Researcher: Which surface does this minibinder cover on its target, a CENP-V/GFA domain-containing protein from Arthrodermataceae?

The target is MSSKIPDTLTGGCLCKEIQYTIEIPKDISWPPDPHTCWCTQCRKATGSIILHFITFHPSTVKWNGTPAEFVSSAQGRRGFCSKCGTSLYFRDIGLPAEIEICSGTLDEEILENPQLAKDLCDPSCGRFWCKREIKSTIYENSAGKRWLEGSKSRLMYDGE

The starting binder is PAEVLRRNAGKDARELSREDLRAVLAAYEEMRRSMRDFRKYGMTRDDIKAMYAVLEERERAAAQ

A model of the two together, with the target as the first chain:
Amino acid sequence: MSSKIPDTLTGGCLCKEIQYTIEIPKDISWPPDPHTCWCTQCRKATGSIILHFITFHPSTVKWNGTPAEFVSSAQGRRGFCSKCGTSLYFRDIGLPAEIEICSGTLDEEILENPQLAKDLCDPSCGRFWCKREIKSTIYENSAGKRWLEGSKSRLMYDGE
Amino acid sequence: PAEVLRRNAGKDARELSREDLRAVLAAYEEMRRSMRDFRKYGMTRDDIKAMYAVLEERERAAAQ
Repeated sequence: MSSKIPDTLTGGCLCKEIQYTIEIPKDISWPPDPHTCWCTQCRKATGSIILHFITFHPSTVKWNGTPAEFVSSAQGRRGFCSKCGTSLYFRDIGLPAEIEICSGTLDEEILENPQLAKDLCDPSCGRFWCKREIKSTIYENSAGKRWLEGSKSRLMYDGE
Repeated sequence: PAEVLRRNAGKDARELSREDLRAVLAAYEEMRRSMRDFRKYGMTRDDIKAMYAVLEERERAAAQ
């Protein structure tokens, strides 16, 4: 039914050198601007077909460790871990009160709650650059078999 | 803060005074800090971006 809004969200990079905590105010608009982007910069920056974001004011994000930052365009700045390469955020310097956190960097503890994961990852606030969308069966009608684990498992999975 | 955004919704950034631009941007930033959705009051991200740009331009002119 309704999801319980957590007091904080946490995440970080693969090597854990950079971690963040996002403090969630009590009286908020939930969910926090979840959206996706198909643009070439997002794909090149992460190596992923699509990128998922949630948006916050920079003051609500407390960093442990300091992301490196790449100037990706006149206005764009992309934060990443210089040790492991994890893409952590995007910001547009023309909108200084916004930072877009890459949703894939949220801790597994956050994303294992199904309703919370849906709130944070379903692009209810917009799917951007769809003219660069890669129409594929990967997301709708995949012909590939679903494996339980890695490719060396002989067990296929199609259950609940 | 909601009132400030609502009053100025639909206006071109160049139609606003420096004082009005500061008021709108302060309201927007407060809503962002409290995670309130400024878009419900008729503003878009493009509107806000334009207002920052116009205010910066005018403050540079006023400072020199």

Modeller: It covers a patch of strands and loops. Binder helix 2 lies against the target's His57, Ala97 and Glu98, the following loop reaches Ile24, Pro25, Ile28 and Phe56, and helix 3 runs over Asp92, Leu95 and Pro96. All structures and binding outcomes here are computational estimates, and none has been measured.

Researcher: What does R36I do in the binder's loop?

Modeller: It is predicted to be harmless. Arg36 only grazes the target's Asp27 and Ser29, while isoleucine rests against Ile28. That new hydrophobic contact brings no clear gain, so the starting design remains the current lead.

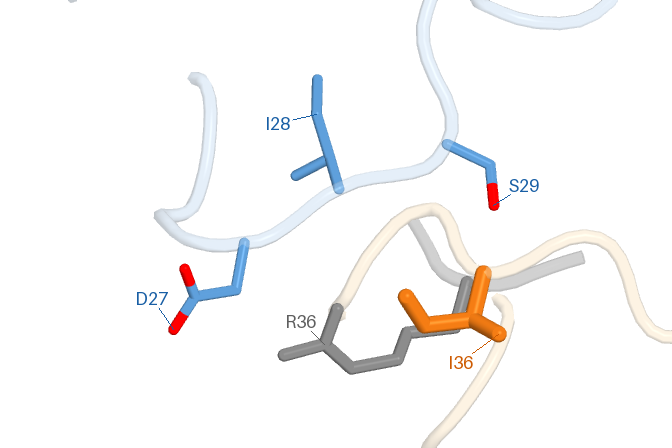
R36I near target Asp27, Ile28 and Ser29, with the old side chain gray, the new one orange and target residues blue. Throughout, dashed lines are the polar contacts of just the one model drawn; the description keeps to bonds found in a majority of the models.

Researcher: And R36E together with R45Q?

Modeller: That variant ranks lower, with no reliable placement on the target. Arg45, in helix 3, had lain against the target's Leu95 and formed salt bridges with Glu98 and Glu100. Removing positive charge near this acidic surface may be the cost, but the two changes cannot be separated.

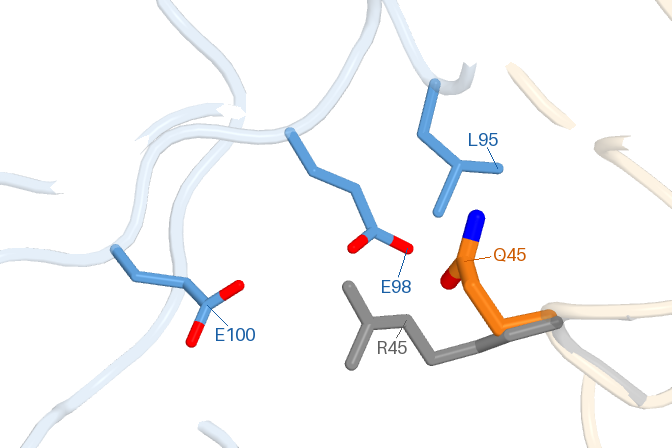
R45Q near target Leu95, Glu98 and Glu100, with the variant overlaid on the earlier pose.

Researcher: How about S34I in helix 2?

Modeller: Predicted affinity decreases. Ser34 only brushes the target's Pro25, Asp27 and Ile28. A branched, nonpolar side chain may fit poorly here, though the variant's position is too uncertain to tell.

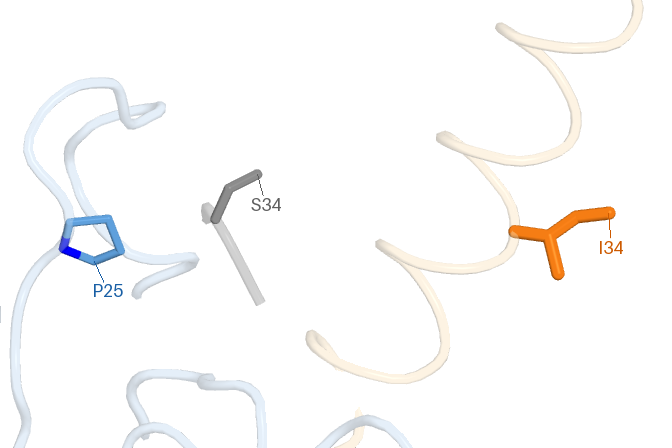
S34I near target Pro25, with the variant overlaid on the earlier pose.

Researcher: What about E29R, in the same helix?

Modeller: It is predicted to be harmful. Glu29 sits against the target's Ala97, and the longer, oppositely charged arginine leaves no dependable arrangement to interpret.

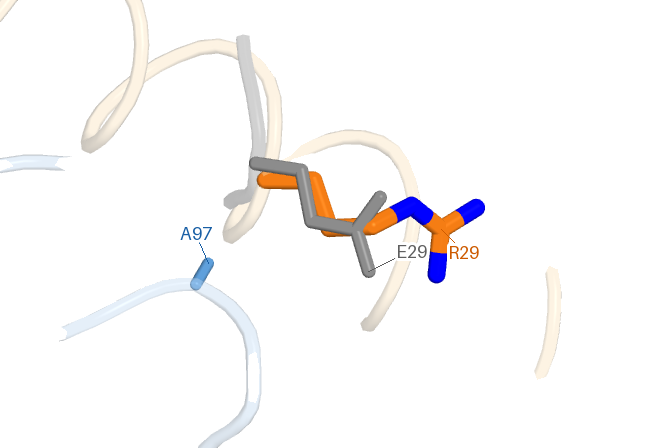
E29R beside target Ala97.

Researcher: And E29D?

Modeller: That is a far better predicted binder and becomes the current lead. Aspartate trades the Ala97 contact for a hydrogen bond to the target's His57. Being one carbon shorter, it may hold the same charge in a better position, with less flexibility.

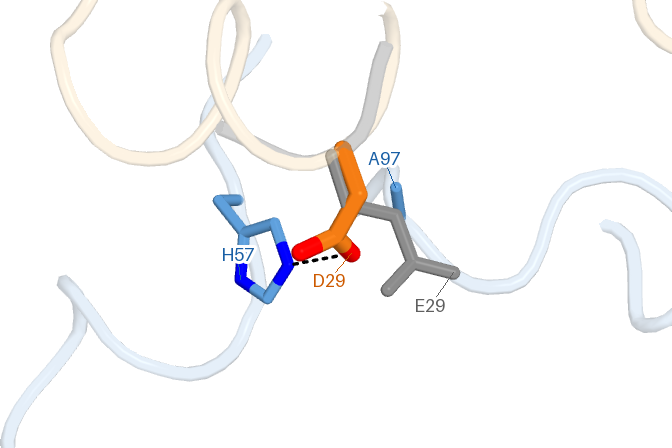
E29D with target His57 and Ala97.

Researcher: What happens with F38Y in the loop and R58K in helix 3?

Modeller: The pair ranks higher, and both carry forward. Phe38 had no stable target contact, whereas tyrosine just reaches Glu98. Position 58 makes no lasting contact either way. Elsewhere, binder Asp46 meets the target's Lys152, and Asp37 loses a backbone hydrogen bond to Ser29. Neither change can be credited alone.

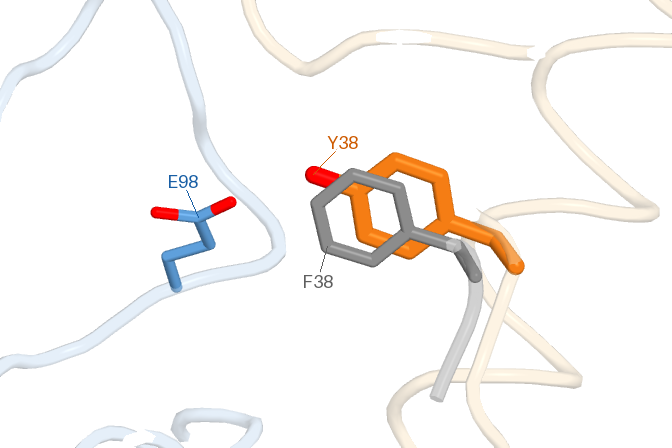
F38Y near target Glu98.

Researcher: How do R32K in helix 2 and K49R in helix 3 fare together?

Modeller: Predicted affinity decreases, although both conserve charge. Lys32 still touches the target's His57, Ala97 and Glu98, but lacks arginine's salt bridges to Asp33 and Glu98. Arg49 keeps the Asp92 salt bridge and Leu95 contact but drops a hydrogen bond to Gln75. Either change could be responsible.

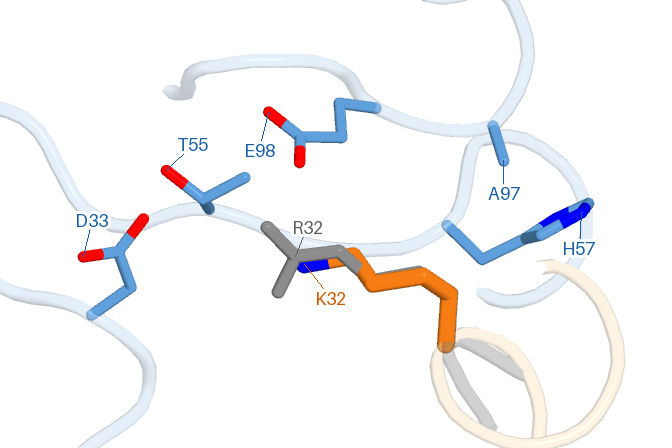
R32K among target Asp33, Thr55, His57, Ala97 and Glu98.

Researcher: What about I48R in helix 3?

Modeller: It is a poorer predicted binder. Ile48 nestles against the target's Leu95, while arginine pairs with Glu98 instead. Binder Arg32 loses its hold on Ala97 and Glu98, so the arginines may compete. New polar contacts from Tyr38 and Arg45 apparently do not compensate.

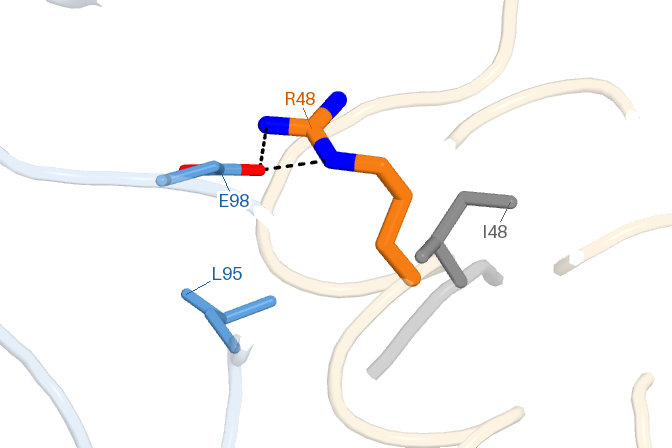
I48R with target Leu95 and Glu98.

Researcher: Does S34N make a difference?

Modeller: The ranking is about level, and the current lead stays. Serine and asparagine both skim the target's Pro25 and Ile28, suggesting that this edge accepts a modest polar side chain.

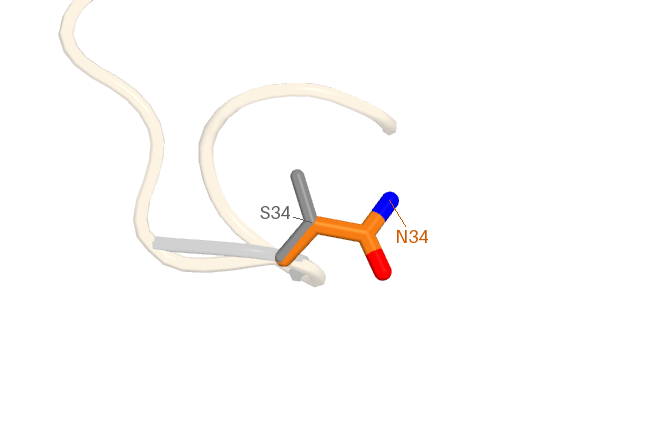
S34N, with no target residue close enough to be drawn.

Researcher: And D37E in the loop with D46L in helix 3?

Modeller: Together they are predicted to be very harmful. Glu37 forms a backbone hydrogen bond to the target's Ser29, which Asp37 only grazed. However, Leu46 gives up aspartate's contact with Lys152, binder Thr44 also leaves that lysine, and Arg32 loses its salt bridges. Those losses may explain the drop, but neither change is isolated.

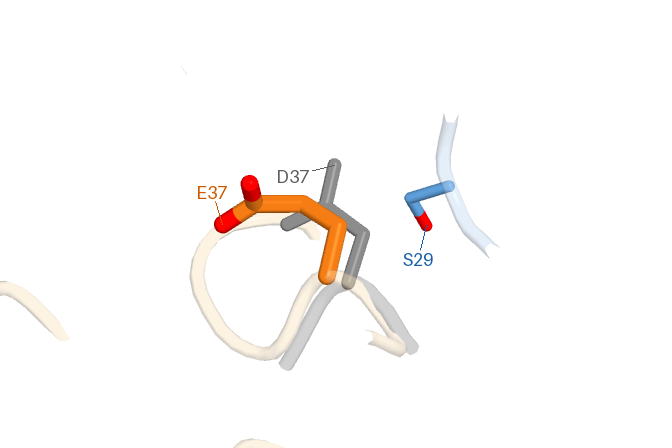
D37E beside target Ser29.

Researcher: What does M35Q do in the loop?

Modeller: Predicted affinity decreases sharply. Met35 lies among the target's Ile24, Pro25, Ile28, Phe56 and Thr60. Glutamine keeps the backbone hydrogen bond to Ser29, touches Pro32 and bonds to the Thr55 backbone, but loses Ile24 and Thr60. This largely hydrophobic pocket probably suits a thioether much better than a polar amide.

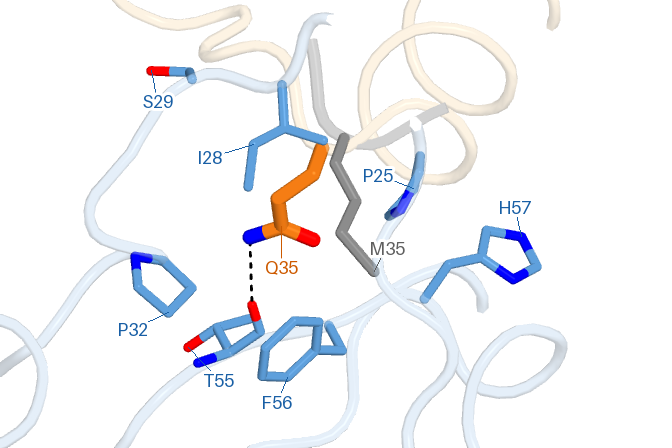
M35Q among target Pro25, Ile28, Ser29, Pro32, Thr55, Phe56 and His57.

Researcher: How about R32M?

Modeller: It is predicted to be helpful and gives the new current lead. Methionine forfeits the salt bridges, but keeps the target's His57, Ala97 and Glu98 and adds Phe56. Binder Tyr38 now hydrogen-bonds to Glu98 and Asp37's backbone bond to Ser29 returns, although Asp46 leaves Lys152 and Tyr52 leaves Leu95. Nonpolar packing here seems to outweigh charge pairing.

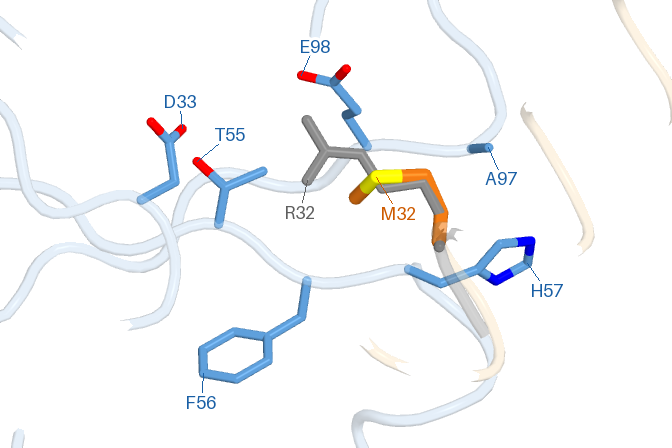
R32M among target Asp33, Thr55, Phe56, His57, Ala97 and Glu98.

Researcher: And M32Q?

Modeller: It ranks lower. Glutamine retains the target's His57 and Ala97 and hydrogen-bonds to the Ala97 backbone, but loses Phe56 and Glu98. As at position 35, an amide seems a poor substitute for methionine despite its similar length.

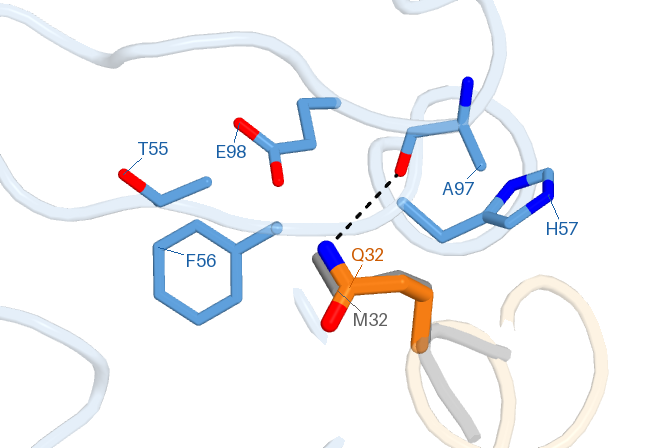
M32Q among target Thr55, Phe56, His57, Ala97 and Glu98.

Researcher: What about M32G?

Modeller: This is a poorer predicted binder. With the side chain gone, only faint contacts with the target's His57 and Thr60 remain there. Binder Tyr28 and Lys49 gain contacts, apparently too little to replace methionine's packing. Glycine may also loosen the helix.

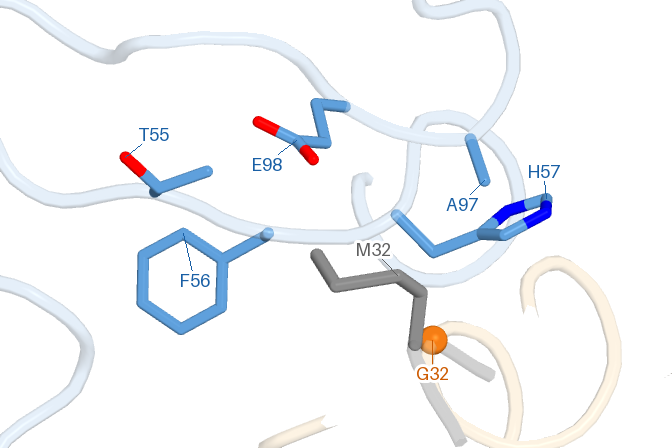
M32G among target Thr55, Phe56, His57, Ala97 and Glu98.

Researcher: And D29E combined with M32G?

Modeller: That ranks far lower than the current lead. Gly32 again makes little contact, and binder Met35 loses the target's Ile24. The drop exceeds that for M32G alone, suggesting that aspartate is preferable at 29. Yet Glu29 also hydrogen-bonds to His57 here, so that bond alone cannot explain the preference.

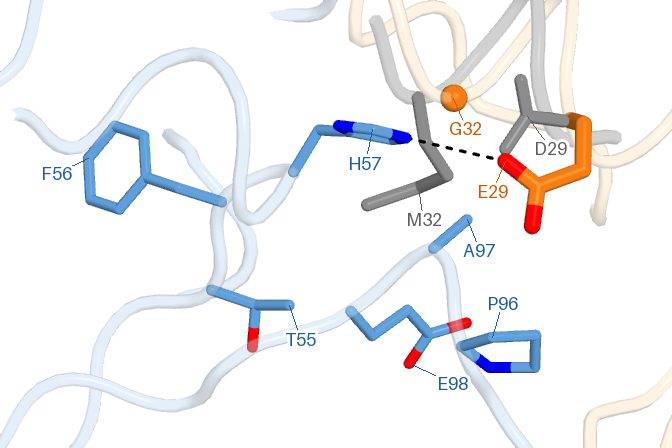
D29E and M32G with target Thr55, Phe56, His57, Pro96, Ala97 and Glu98.

Researcher: What does R39K do in the loop?

Modeller: Predicted affinity is essentially unchanged, and Arg39 stays. Lysine loses the packing against the target's Asp33 but preserves the salt bridge, so either positive side chain appears to serve.

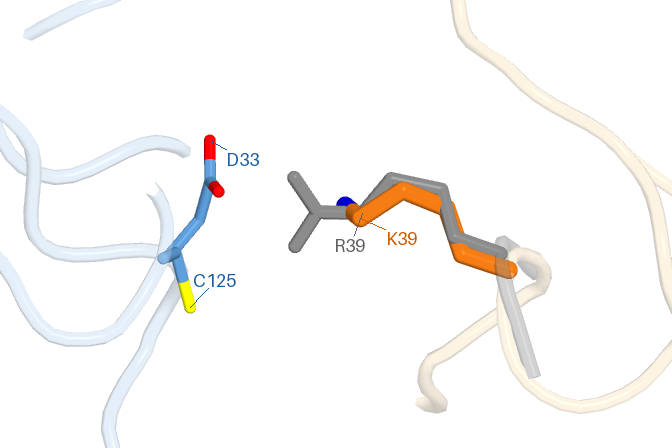
R39K with target Asp33 and Cys125.

Researcher: And D29G with D47W in helix 3?

Modeller: The variant is a much poorer predicted binder. Gly29 loses the hydrogen bond to the target's His57 and only brushes His57 and Ala97. Neither residue at 47 has a stable target contact, and a new salt bridge from binder Arg36 to Asp27 brings no rescue. Losing Asp29 is a plausible cause, though the tryptophan could contribute.

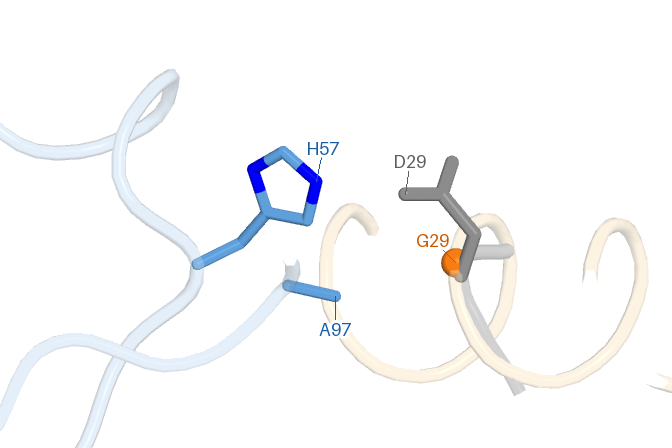
D29G near target His57 and Ala97.

Researcher: Which design is best overall?

Modeller: The one carrying E29D, R32M, F38Y and R58K. It ranks far higher than the start, and its interface is predicted with confidence.

Its sequence is PAEVLRRNAGKDARELSREDLRAVLAAYDEMMRSMRDYRKYGMTRDDIKAMYAVLEEKERAAAQ

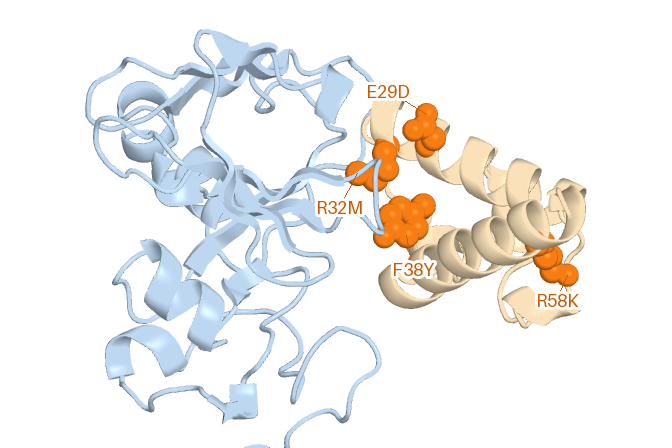
The final complex, with the target pale blue, the binder pale orange and side chains that differ from the start as orange spheres.

Researcher: So what does this target want from a binder?

Modeller: The predictions favor methionine at binder position 35, in the pocket around the target's Ile24, Ile28 and Phe56, and at 32, against Phe56, His57 and Ala97. They also favor a short acid at 29 beside His57, and nonpolar Ile48 on Leu95.

Around this core, binder Tyr28 and Tyr38 hydrogen-bond to Glu98 and Tyr52 rests on Pro96. Positive side chains at 39, 45 and 49 meet the target's Asp33, Glu98 and Asp92, though the evidence for 45 and 49 comes only from paired changes. Position 36 tolerates isoleucine, and 34 asparagine.

The predictions argue against glutamine at either methionine site, glycine at 32, longer side chains at 29, isoleucine at 34 and arginine at 48. A new hydrogen bond or salt bridge is generally not favored when it costs hydrophobic packing.